Interviewer: The target is a bacterial DUF2283 domain-containing protein: MVNNKIYLKVSEDDPDVAYLYLPGHPGERKENIIKAQIRLYDIIKNYKGPDIYLDIDQKDNVIGIEILG

The starting design is a 92-residue minibinder: GVEVKDKKEKKALKKALGLDVKSPYFPEPKPKNGIVIRFSKVTKDKKGKYNARLVVRNLNSSDFSGKYKKVTFTQAEAKKLMKDVKKEYGVQ

Folding the sequences together gives this model.
């Protein structure tokens, strides 16, 4: 499902974990969708926030954000 | 529990779990077959046991389908823990 909106889904495993779906998230295409994850700590010096990973697709778009509270 | 901060203890634990010892945190070095395994919130309790959040992500899917499980283990149990995790999620 291609998503034109931003929405948040909380993990059923851990209420401190959530995923933010960004516009253009390609739910319809399941194979080889995420090229890499980028940890926010690695790109912001002295980062003080929750642990955050950016899901990067094959075209280098950020399609989702994994939030680990 | 108390966050594990000692560099030598962290390195030994990462080594026991088969993680990237050069990383300042607890990730497997690279995804295998699109499966990411890492640990977050690594603490040690008063009994000397480690407590952590096991994170398993399948990068072959863009849907939020990851597993986020509390695990408790000793350093001696770490190798078996990772072997069991890799078997459960098809990572060899």

Where do they meet?

Designer: On the target's strands and neighbouring loops. Binder R38, R53 and R57 pair with target acids D14, D55 and E66, while binder F64 rests against target A18, Y19 and Y21. All structures here are models, so every binding effect is a prediction, not a measurement.

Interviewer: Is R53D/D63A bad news for binding?

Designer: Neither good nor bad, by prediction, so the starting design stays. Binder D53 trades a salt bridge with target D14 for a like-charge encounter, while A63 meets target E28. The pose shifts, adding contacts with target R39 and Y41 that may compensate.

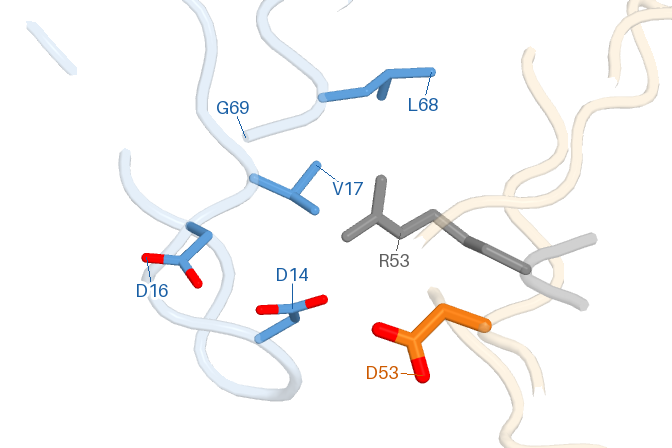
R53D near target D14, V17 and G69, with the old side chain gray, the new orange and target residues blue. The close-ups each come from a single predicted structure, whose polar contacts are dashed; the text counts only contacts that most of the models share.

Interviewer: Does S62D/Y68L bind more tightly than the starting design?

Designer: Yes, more tightly in the model, and both swaps carry forward. Binder D62 lies against target K30, E31 and I33. Binder L68 gives up tyrosine's contacts with target E66 and L68 but nestles against D13, D14 and V17. The pose also shifts, so neither swap earns sole credit.

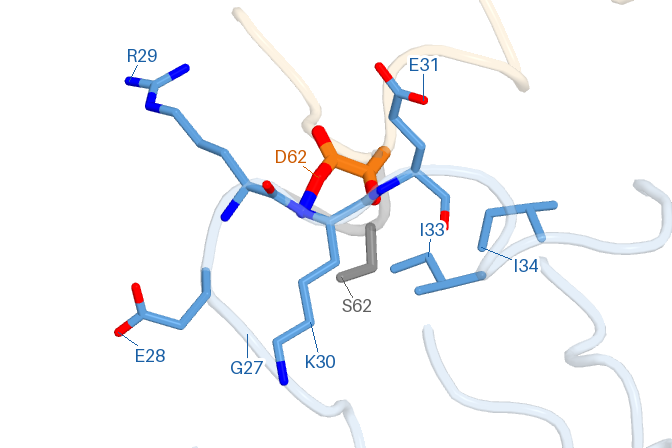
S62D beside target K30, E31 and I33.

Interviewer: Will K22D/D62S/S65N engage the target more strongly?

Designer: No, the prediction is far weaker. Binder position 22 loses its backbone hydrogen bond to target Y41, and binder D20 its salt bridge to target R39. S62 gains bonds to the target backbone, apparently not enough, and position 65 remains peripheral.

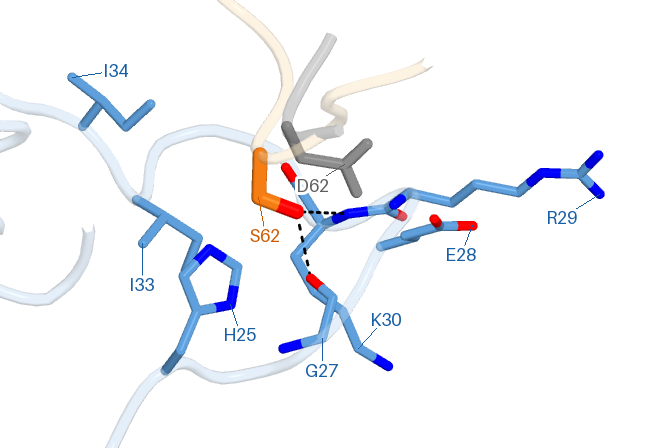
D62S beside target G27, R29 and K30.

Interviewer: Is F64M/G66L/L68F bad news?

Designer: Yes, weaker binding is predicted. Binder F64 covers target K9, V17, A18 and Y19, whereas methionine packs only against Y19. Binder F68 loses target V17. L66 adds packing, but perhaps cannot replace the lost nonpolar contact.

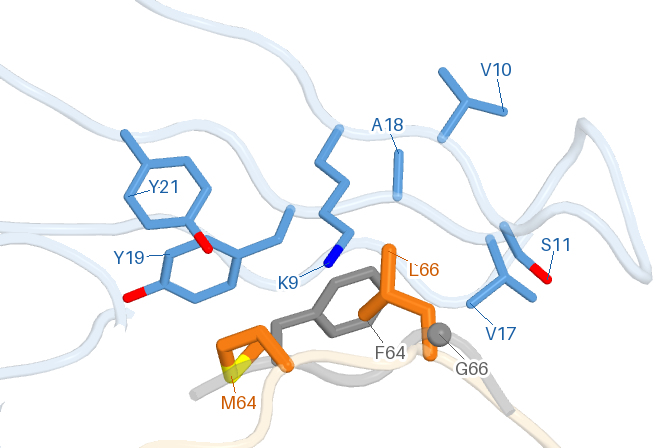
F64M and G66L near target K9, S11, A18 and Y19.

Interviewer: Does Y25F/D62S/L68Y bind more tightly than the best design so far?

Designer: No, less tightly in the model. This undoes both retained swaps and removes binder Y25's hydroxyl. The pose shifts, and F25 touches target D42, losing tyrosine's hydrogen bond to the G49 backbone and its packing against Y41, Y47, P50 and D51.

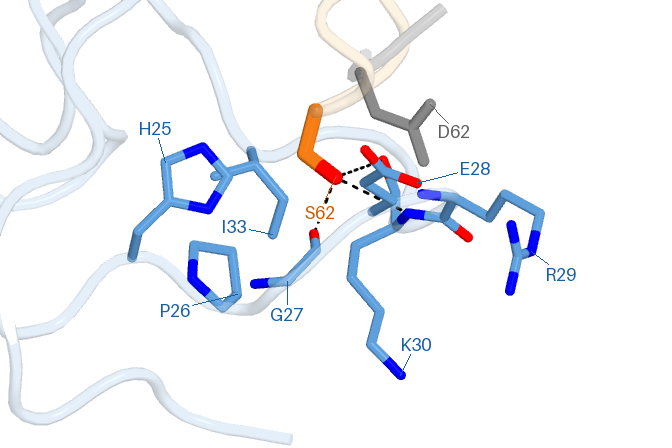
D62S among target G27, R29 and K30.

Interviewer: Will S40A/R53H/F64W engage more strongly?

Designer: No, far less strongly by prediction, with no reliable pose. Histidine would probably weaken binder R53's pairing with target D14, and tryptophan might crowd F64's site, but both ideas are inferences.

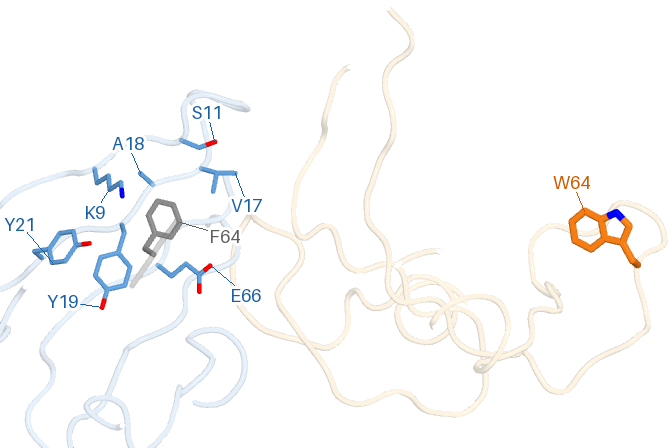
F64W laid onto the earlier design's pose, near target K9, A18 and Y19.

Interviewer: Is V36E/R38A/F64M bad news?

Designer: Yes, very bad in the model, which finds no convincing placement. Alanine cannot reproduce binder R38's salt bridge to target E66, and the ring at binder 64 is gone again. Binder V36 only grazes the target beforehand.

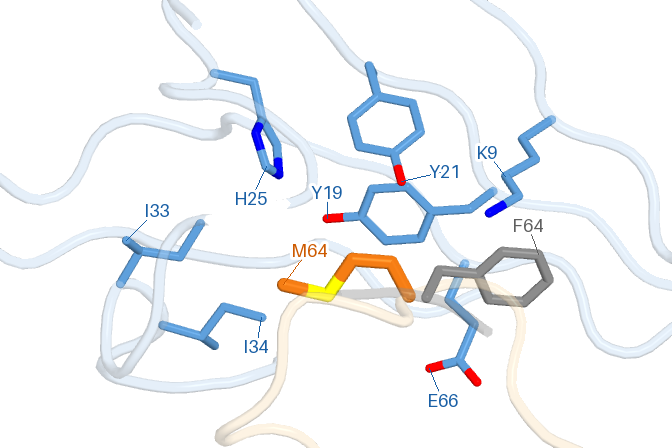
F64M with target K9, Y19 and Y21.

Interviewer: Does D20T/K41Y/G66L bind more tightly?

Designer: No, it is predicted to bind far less tightly. Neutral replacements remove binder D20's salt bridge to target R39 and binder K41's to target D14 and D16. Binder L66 also loses glycine's backbone bond to target S11.

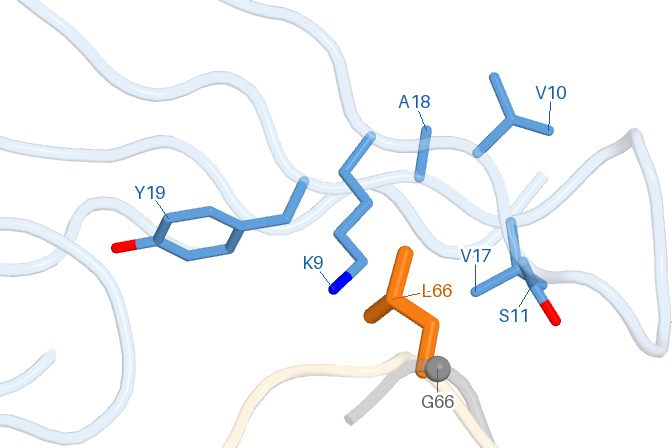
G66L near target K9, S11 and V17.

Interviewer: Will P24A/R57Q/K67P engage more strongly?

Designer: No, far less strongly in the model, and the pose is uncertain. Glutamine lacks the charge that pairs binder R57 with target D55 and E66. Alanine may offer target Y41 less packing, and proline could distort the binder loop.

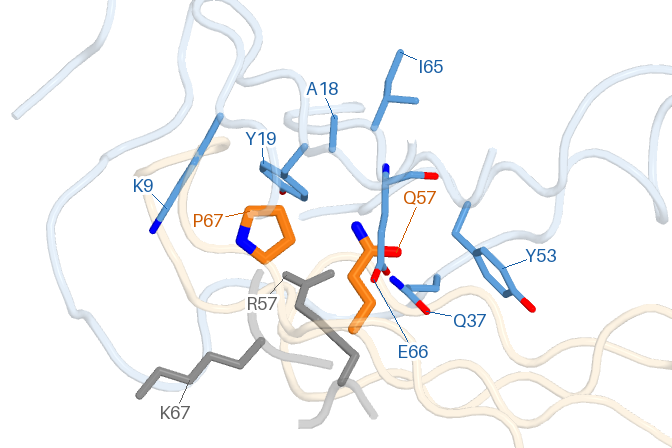
R57Q and K67P laid onto the earlier design's pose, with target Y19, Q37 and E66.

Interviewer: Is P27R/S40T/D62T bad news?

Designer: No, it's predicted good news, and this becomes the best design so far. Where proline hardly reaches the target, binder R27 pairs with target D42 and D51, despite nearby positive R39. Binder T40 gains packing against target L68. Binder T62 hydrogen-bonds to the backbone of target G27, R29 and K30 and packs against H25, I33 and I34, plausibly helped by its methyl group.

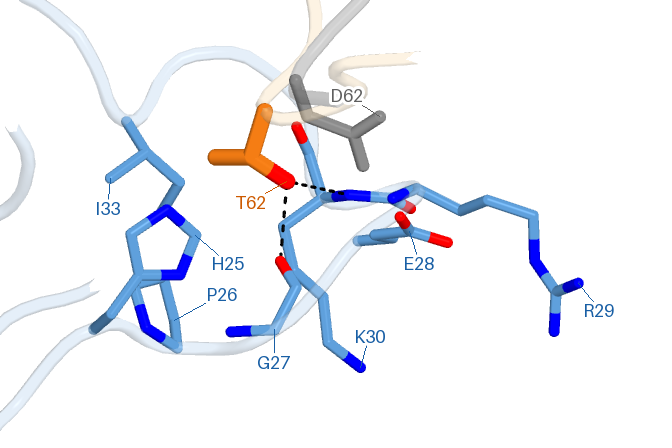
D62T beside target H25, G27, R29, K30 and I33.

Interviewer: Does P24V/R27M/L68I bind more tightly?

Designer: No, less tightly by prediction. Binder V24 still meets target Y41, and M27 still lies along target R39, but methionine cannot form arginine's salt bridges. Binder I68, branched nearer the backbone than leucine, loses target D14 and V17.

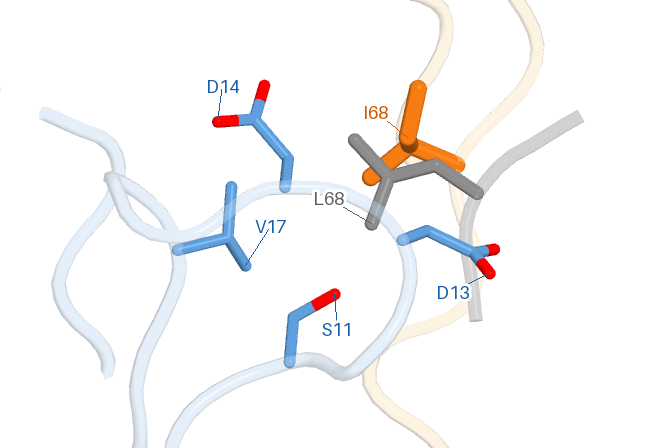
L68I near target D13, D14 and V17.

Interviewer: Will Y25M/L59D/D63E engage more strongly?

Designer: No, the modelled binding is far weaker. The pose shifts, and binder M25 leaves tyrosine's site around target Y41 and P50 for Q37 and Y53. Binder D59 puts a charge against nonpolar target I34, and E63 loses aspartate's hold on target R29.

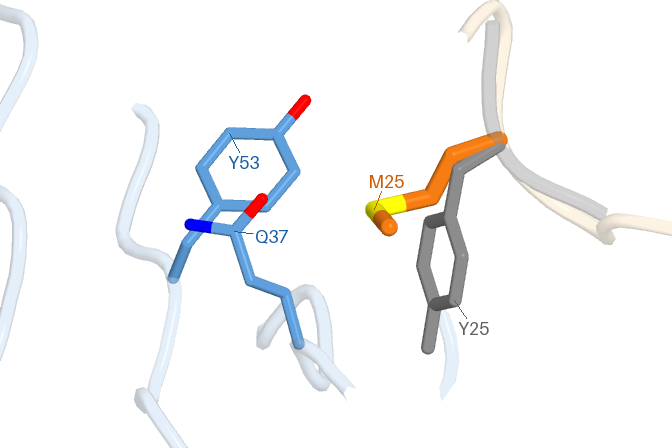
Y25M near target Q37 and Y53, with the old binder laid onto the new pose.

Interviewer: Is R27Q/T62S/S65N bad news?

Designer: Yes, the predicted loss is large. Binder Q27 loses the salt bridges to target D42 and D51. Binder S62 keeps threonine's hydrogen bonds but not its packing against target H25 and I34. N65, like serine, only brushes target K9.

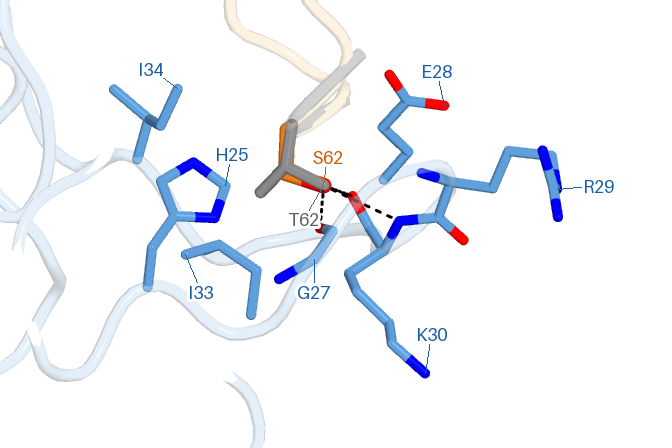
T62S beside target H25, K30, I33 and I34.

Interviewer: Does R38F/D63F/F64V bind more tightly?

Designer: No, far less tightly in the model, with no trustworthy pose. The swaps remove binder R38's charge near target E66, D63's polar side chain near target R29, and F64's ring. Any of these could matter.

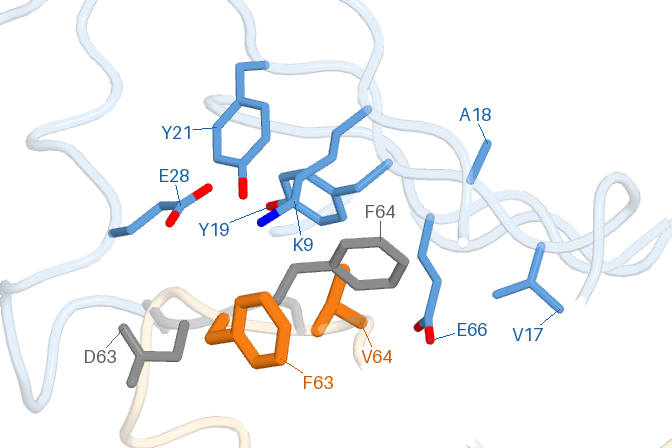
F64V and D63F near target Y19, Y21 and E28.

Interviewer: Will P29R/V36S/K67R engage more strongly?

Designer: Yes, more strongly by prediction, and all three carry forward. Binder R29 keeps proline's backbone bond to target R39, while S36 and R67 remain at the fringe. Binder R27 gains packing against target D51 and T62 loses target I34, so the contacts don't really explain the gain.

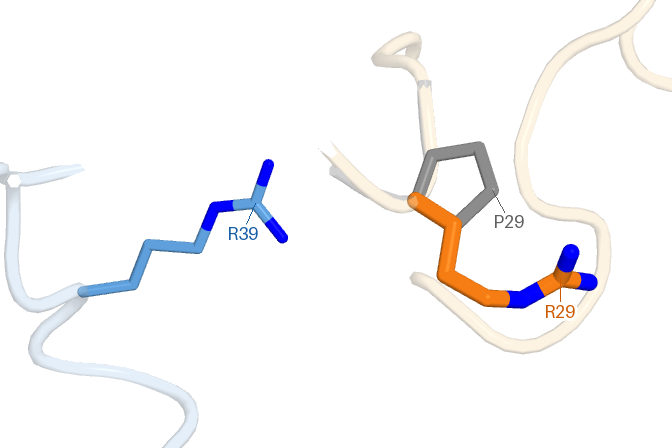
P29R beside target R39.

Interviewer: Is R27K/R29S/D63N bad news?

Designer: Yes, very bad by prediction. Binder K27 remains near positive target R39 but misses D51, suggesting that arginine's reach and shape matter alongside charge. Binder positions 28 and 29 lose their backbone bonds to target R39, while N63 preserves aspartate's contacts with target R29.

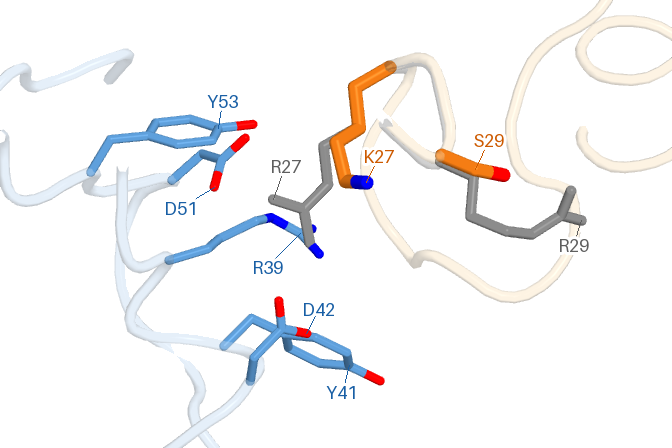
R27K and R29S near target R39, D42 and D51.

Interviewer: Does E28T/R57Y bind more tightly?

Designer: No, far less tightly in the model. Binder T28 keeps the backbone bond to target R39. Binder Y57 hydrogen-bonds to target D55, but the salt bridges to D55 and E66 vanish, a likely cause. Backbone bonds to target S11 and D13 also go.

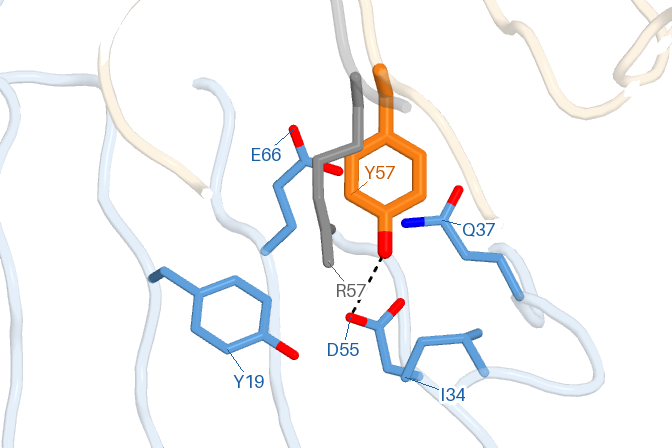
R57Y near target Q37, D55 and E66.

Interviewer: Which design comes out best overall?

Designer: The one carrying P27R/P29R/V36S/S40T/S62T/K67R/Y68L, predicted to bind far better than the start, with a confidently modelled interface: GVEVKDKKEKKALKKALGLDVKSPYFRERKPKNGISIRFTKVTKDKKGKYNARLVVRNLNSTDFSGRLKKVTFTQAEAKKLMKDVKKEYGVQ

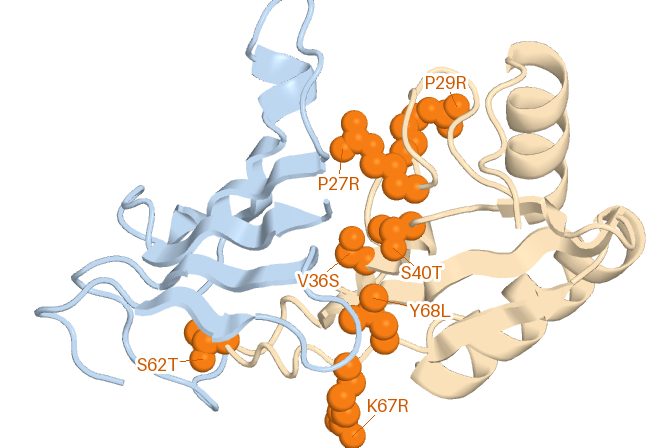
The final complex, with the target pale blue, the binder pale orange and side chains that differ from the start as orange spheres.

Interviewer: What does this target want from a binder?

Designer: Swaps come in groups, so single-position lessons are inferences. The predictions favor positive side chains facing the target's acids: binder R27 at D51, R38 at E66, R57 at D55 and E66, and K41 at D14 and D16. Binder R53 also pairs with target D14 but appears more negotiable.

They favor shaped packing too: binder Y25 against target Y41 and P50, F64 against A18 and Y19, L59 against I34, and L68 against V17. Threonine suits binder 62, combining packing with hydrogen bonds to the target's G27–K30 loop.

They disfavor neutralizing binder 27, 38, 41 or 57, substituting lysine at 27, replacing the rings at 25 or 64, and disturbing the backbone bonds to target S11, D13 and R39.